Client: A leucine in one of the target's loops sits surrounded by nanobody side chains. What are these two proteins?

Consultant: The target is an excisionase-family DNA binding domain protein from Clostridia, possibly just one domain of it. All structures and outcomes here are computed, with no lab measurement behind them.

Client: The target sequence is: MRLGDLRDLPPFLTVEEAAELLRLKKRTAYDLVARGEIPSVRLGRFIRIPAASVIRMARLGELEEGGAGPEKHNS

The starting nanobody, numbered sequentially rather than by an antibody scheme, is: QVQLVESGGRLVQTGGSLRLSCAASGDTDSIVSMGWFRQAPGKEREFVAAIIMIRGLTYYADSVAGRFTISRDNAKNTVALQMNSLKPEDTAIYYCAAKSVSGGGVFRVYWGQGTQVTVSS

Predicted structure:
Amino acid sequence: MRLGDLRDLPPFLTVEEAAELLRLKKRTAYDLVARGEIPSVRLGRFIRIPAASVIRMARLGELEEGGAGPEKHNS
Amino acid sequence: QVQLVESGGRLVQTGGSLRLSCAASGDTDSIVSMGWFRQAPGKEREFVAAIIMIRGLTYYADSVAGRFTISRDNAKNTVALQMNSLKPEDTAIYYCAAKSVSGGGVFRVYWGQGTQVTVSS
Repeated sequence: MRLGDLRDLPPFLTVEEAAELLRLKKRTAYDLVARGEIPSVRLGRFIRIPAASVIRMARLGELEEGGAGPEKHNS
Repeated sequence: QVQLVESGGRLVQTGGSLRLSCAASGDTDSIVSMGWFRQAPGKEREFVAAIIMIRGLTYYADSVAGRFTISRDNAKNTVALQMNSLKPEDTAIYYCAAKSVSGGGVFRVYWGQGTQVTVSS
């Protein structure tokens, strides 16, 4: 197991921090937040991104689609 | 588009060790995570291990935790799977997978062709 883990992330990220984790350009991240495709919350005057949501978007294993073979997991 | 090439699969004895490697090419700037899945004959493909590229956050299936280690190579967009204490039930085709984001913010999973690992009794 790599020594870095999810516990080192703050519970809420800036849009720019979320973009970094998702390897998105800043403009794309702001666009996705505006469209509701990256979940966001309002904390006072600021828009913040739940870190857990970003990790779910980035990780493998929960939403894998497609495949090398003829079978898909949900078909 | 992302292409993935696995290497390192071979025959090893029970209790042995093996290191797999996966190199990504193409639109590698879009890759957010990479990982390994495996498929034994007659079984569904199952998750083994993954890493989120920017922060190096790793996670494992329960069946391999403590025995397998996923790591990121010094070169970007290459990952390795160190497999220790191998058991016959680890016999499978191991597939590298990469989750990427396209210009429109669409996430997709890309797969390698697989590398065979066989663990003999």

What does Ile54Leu do in the binder's CDR2?

Consultant: Ile54 rests against target Glu20, Leu21 and Arg23. Predicted affinity holds steady. Leucine loses Arg23 but keeps the others, apparently enough for a similarly sized hydrophobic residue.

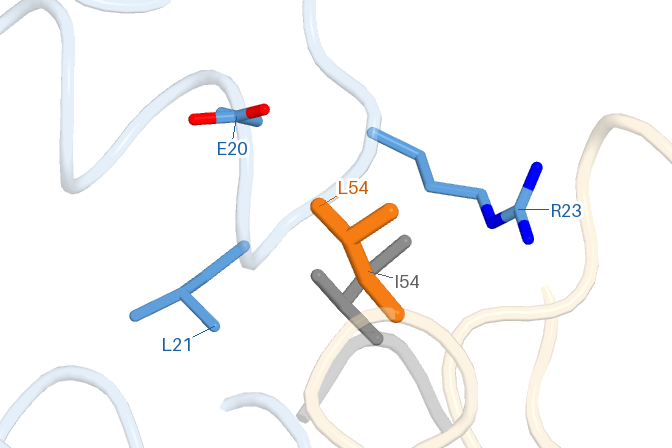
Ile54Leu beside target Glu20, Leu21 and Arg23, with the old side chain gray, the new one orange and target residues blue. Throughout, dashed lines are the polar contacts of just the one model drawn; some don't hold up in repeat predictions, and the text doesn't count them.

Client: And Gly104Ser in CDR3?

Consultant: Gly104 grazes target Leu32 and Arg35. The mutation is computed to be neutral. The pose shifts, but serine only brushes target Thr28 and Leu32.

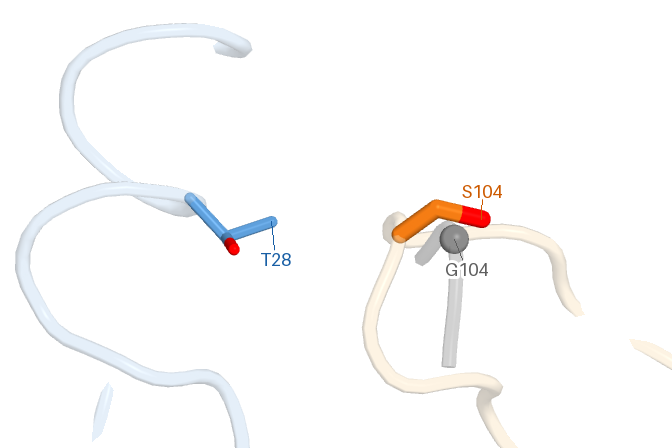
Gly104Ser near target Thr28, with the old binder laid onto the new pose.

Client: What about Asp29Pro in CDR1?

Consultant: Asp29's backbone hydrogen-bonds to target Arg23. This design is about as likely to bind, by the model. Proline keeps that bond, though binder Ala50 loses target Leu60, the surrounded leucine.

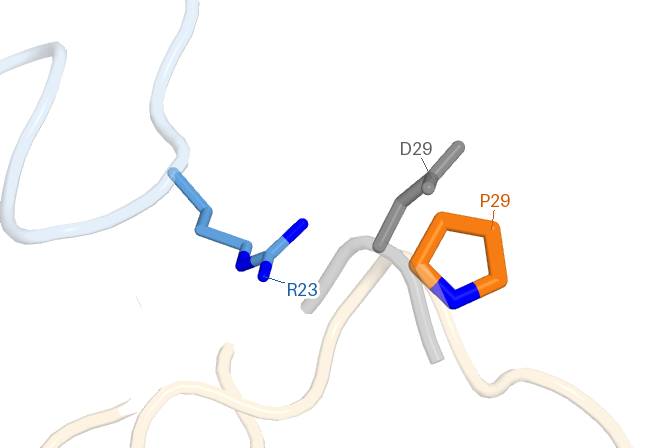
Asp29Pro beside target Arg23.

Client: How does Ser33Thr fare?

Consultant: Ser33, in CDR1, hydrogen-bonds to the backbone of target Ala58. Predicted affinity rises, and this becomes the parent sequence. Threonine keeps the bond and also touches target Leu60, probably through its extra methyl. The pose shifts, bringing binder Phe47 against target Met1, binder Leu57 against target Leu9, and binder Thr58 into a backbone hydrogen bond with target Asp5.

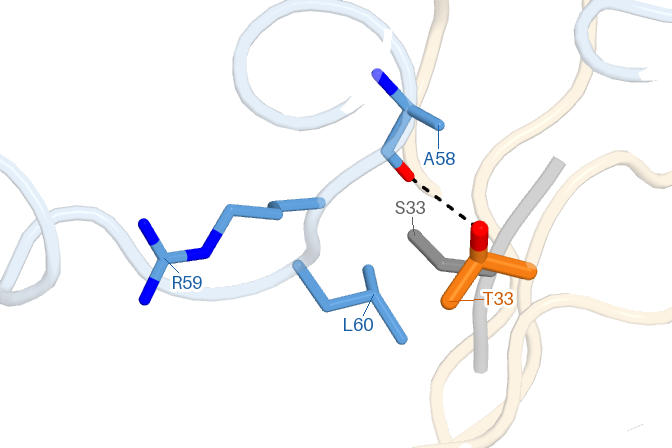
Ser33Thr with target Ala58, Arg59 and Leu60.

Client: Next door, Val32Ile?

Consultant: Val32 nestles against target Leu22, Arg23 and Ala58. The mutation is computed to be unfavorable. Isoleucine keeps those partners, and binder Arg55 gains a salt bridge to target Glu20, but binder Ile54, Leu57 and Thr58 lose their links to target Glu20, Leu9 and Asp5. The extra bulk may nudge CDR2 away.

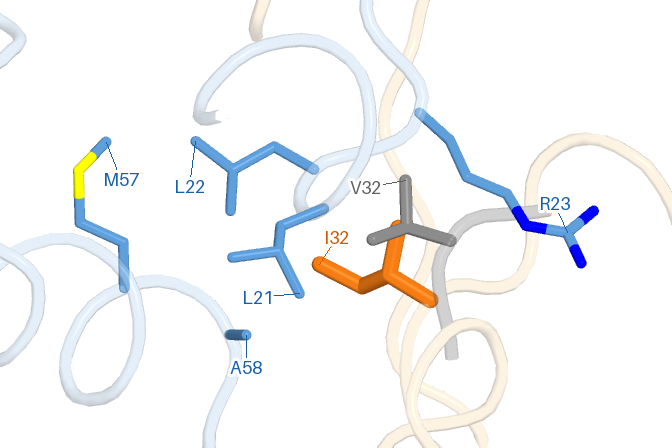
Val32Ile among target Leu21, Leu22, Arg23, Met57 and Ala58.

Client: What happens with Asp29Tyr?

Consultant: Asp29 still reaches target Arg23 through its backbone. No real change in affinity is expected. Tyrosine keeps the bond, as proline does, suggesting that the side chain matters little.

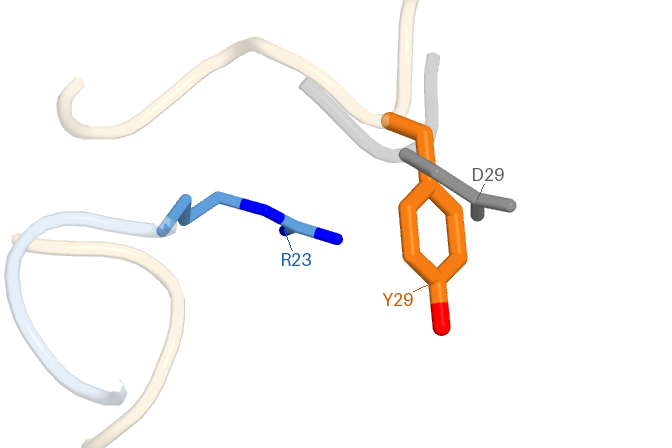
Asp29Tyr beside target Arg23.

Client: And Ile54Pro?

Consultant: Ile54 now contacts target Glu20 and Arg23. The mutation is predicted to stabilize the complex, and joins the parent sequence. Proline adds target Leu21, and binder Lys99 forms a salt bridge with target Glu64, although binder Asp29 loses its hydrogen bond. Since leucine makes no difference here, the ring's restraint on the loop may be what helps.

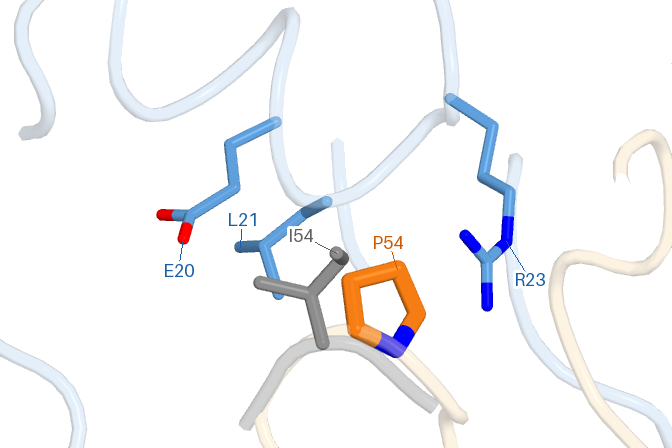
Ile54Pro against target Glu20, Leu21 and Arg23.

Client: What does Gly103Asp do in CDR3?

Consultant: Gly103 hardly reaches target Thr28. Predicted affinity stays level. The aspartate's backbone hydrogen-bonds to that threonine, while binder Asp62 loses its salt bridge with target Arg2, perhaps an even trade.

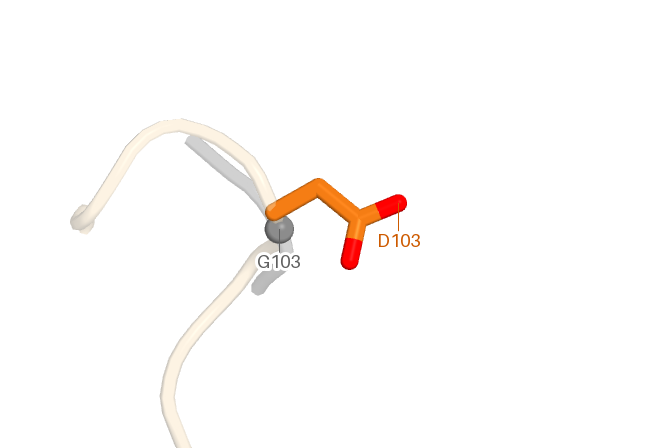
Gly103Asp, with no target residue close enough to draw.

Client: And Gly105Leu, in the same loop?

Consultant: Gly105 skims target Leu24 and Leu32. The mutation is expected to enhance affinity, so it enters the parent sequence. Leucine lies against target Leu32, Glu37 and Met57, plausibly covering a largely hydrophobic patch that glycine leaves open. Binder Thr58 and Lys99 gain contacts with target Asp5 and Glu64, while binder Phe107 lets go of target Leu22.

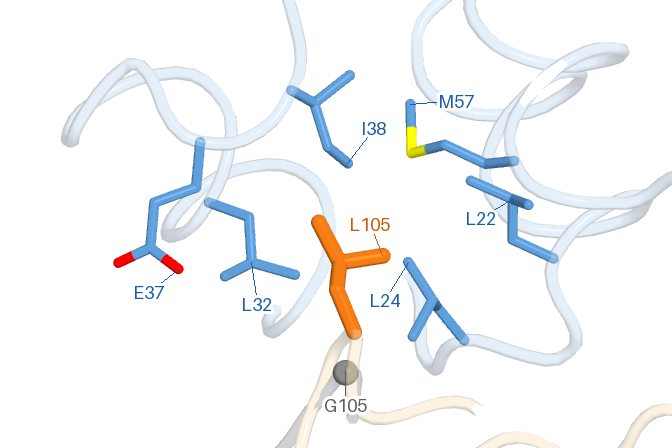
Gly105Leu among target Leu22, Leu24, Leu32, Glu37, Ile38 and Met57.

Client: What about Thr33Tyr?

Consultant: Thr33 bonds to the backbone of target Ala58 and touches target Leu60. This design is far less likely to bind, by the model, which finds no reliable pose. A site that accepts serine and threonine probably lacks room for an aromatic ring.

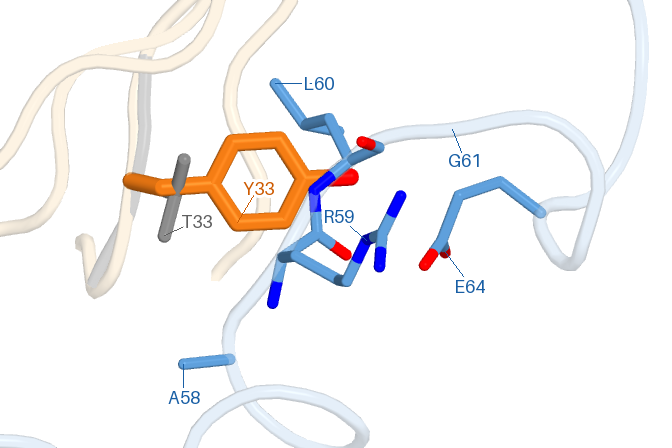
Thr33Tyr laid onto the earlier pose, with target Ala58, Arg59, Leu60, Gly61 and Glu64.

Client: How does Val109Asp fare in CDR3?

Consultant: Val109 leans on target Leu60 and Glu64. Predicted affinity falls. Aspartate makes no lasting contact, the pose shifts, and binder Thr58 trades its bonds with target Asp5 for one with target Gly4. A carboxylate likely suits neither the leucine nor the like-charged glutamate.

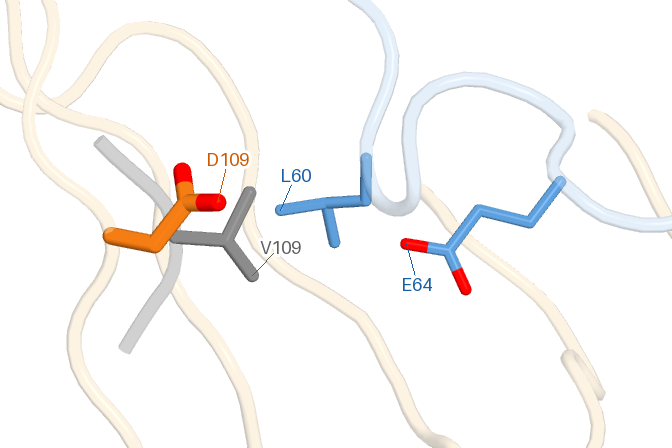
Val109Asp near target Leu60 and Glu64.

Client: And Ile52Glu in CDR2?

Consultant: Ile52 sits against target Ala58. The mutation is computed to be strongly unfavorable. Glutamate touches target Leu21 instead, while binder Asp62 loses target Met1 and binder Thr58 loses a bond to target Asp5. Burying a charge among nonpolar residues is the probable cost.

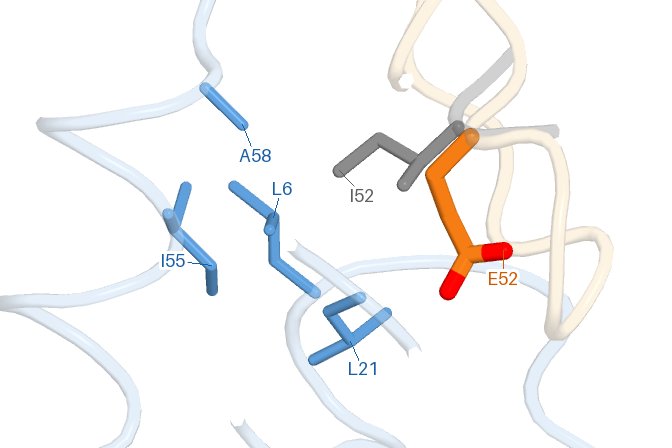
Ile52Glu among target Leu6, Leu21, Ile55 and Ala58.

Client: What of Val32Glu?

Consultant: Val32 still meets target Leu22, Arg23 and Ala58. The mutation is predicted to destabilize the complex severely, and no trustworthy pose emerges. Taken with the isoleucine result, this suggests a snug, nonpolar space, despite the nearby arginine.

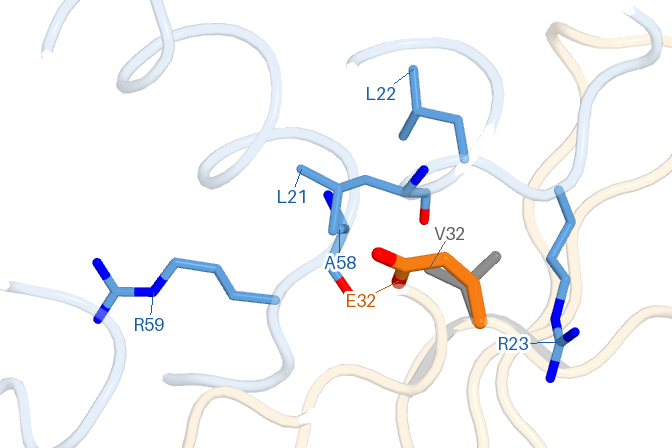
Val32Glu laid onto the earlier pose, with target Leu21, Leu22, Arg23, Ala58 and Arg59.

Client: What does Leu57His do in CDR2?

Consultant: Leu57 covers target Asp5, Leu6 and Leu9. Predicted affinity falls sharply. Histidine keeps the leucines but loses the aspartate, and binder Lys99 parts from target Glu64. A flat, polar ring may fit these leucines poorly.

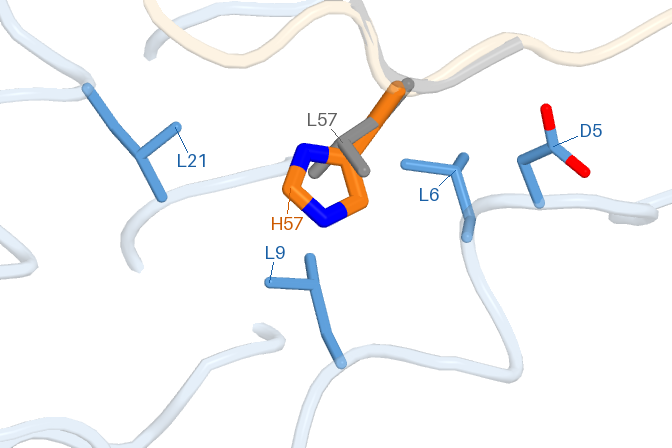
Leu57His with target Asp5, Leu6, Leu9 and Leu21.

Client: And nearby, Tyr59Ile?

Consultant: Tyr59 spans target Met1, Leu3, Leu6 and Arg59, and hydrogen-bonds to the backbone of target Leu60. The mutation is expected to reduce affinity greatly. Isoleucine retains only target Met1, and binder Thr58's bonds to target Asp5 vanish. The ring's reach and its hydroxyl probably both matter.

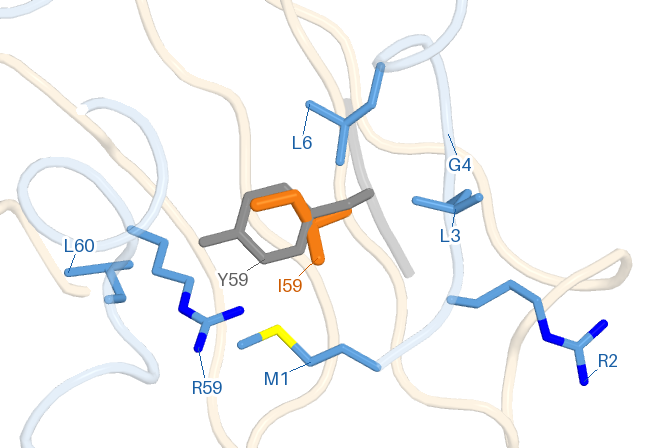
Tyr59Ile with target Met1, Arg2, Leu3, Gly4, Leu6, Arg59 and Leu60.

Client: What about Ile31Val in CDR1?

Consultant: Ile31 hydrogen-bonds to target Arg23 through its backbone. The complex is predicted to be about as stable. Valine preserves the bond, and small contact losses at binder Thr58 and Lys99 seem to cost little.

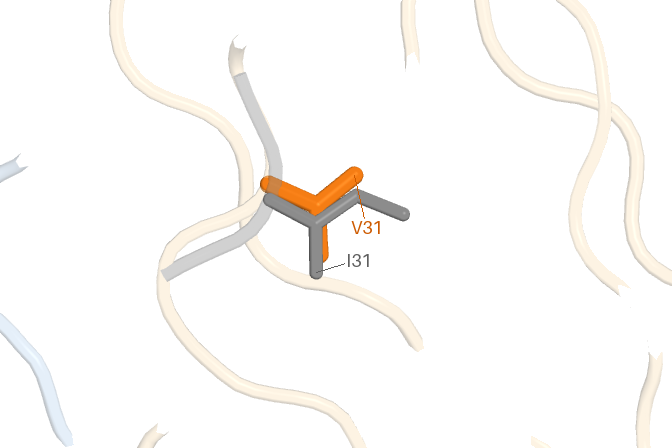
Ile31Val, with no target residue close enough to draw.

Client: And Phe107Gly in CDR3?

Consultant: Phe107 rests on target Met57. By the model, binding becomes much less likely. Glycine merely grazes target Glu65, and binder Lys99 loses target Glu64. Removing the ring probably both uncovers the methionine and loosens the loop.

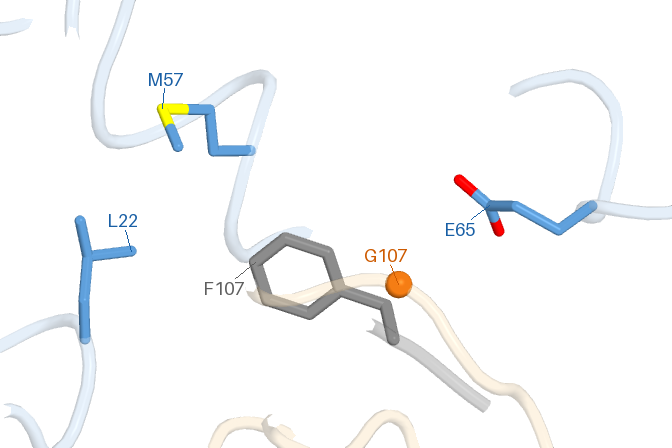
Phe107Gly with target Leu22, Met57 and Glu65.

Client: Which design is best overall?

Consultant: The one carrying Ser33Thr, Ile54Pro and Gly105Leu. Its modelled interface is confident, and it is predicted to bind far better than the start. Its sequence is: QVQLVESGGRLVQTGGSLRLSCAASGDTDSIVTMGWFRQAPGKEREFVAAIIMPRGLTYYADSVAGRFTISRDNAKNTVALQMNSLKPEDTAIYYCAAKSVSGGLVFRVYWGQGTQVTVSS

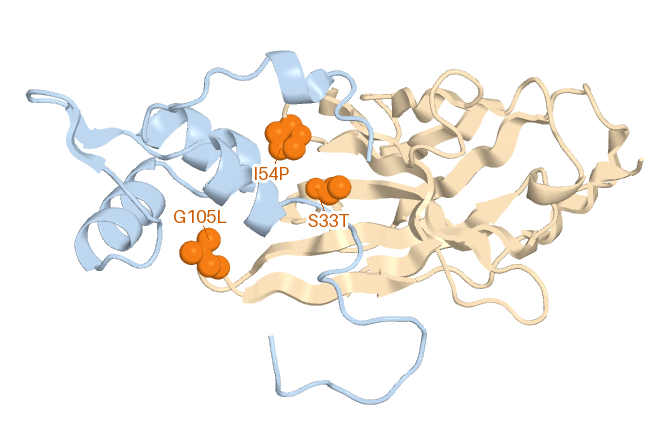
The final complex, target pale blue and binder pale orange, with side chains that differ from the start as orange spheres.

Client: So what does this target want from a binder?

Consultant: The predictions favor close nonpolar packing, with hydrogen bonds to the target's backbone. Around target Ala58 and Leu60, they favor valine at binder positions 32 and 109, threonine at 33 and isoleucine at 52. The target's N-terminal stretch suits binder Leu57 and Tyr59, its Glu20 and Leu21 suit binder Pro54, and its Met57 suits binder Leu105 and Phe107. Binder Thr58 and Lys99 supply polar links, though neither is mutated here.

Binder positions 29, 31, 103 and 104 tolerate the substitutions tried. The predictions argue against extra bulk at 32 or 33, negative charge at 32, 52 or 109, histidine at 57, and losing the aromatic rings at 59 and 107.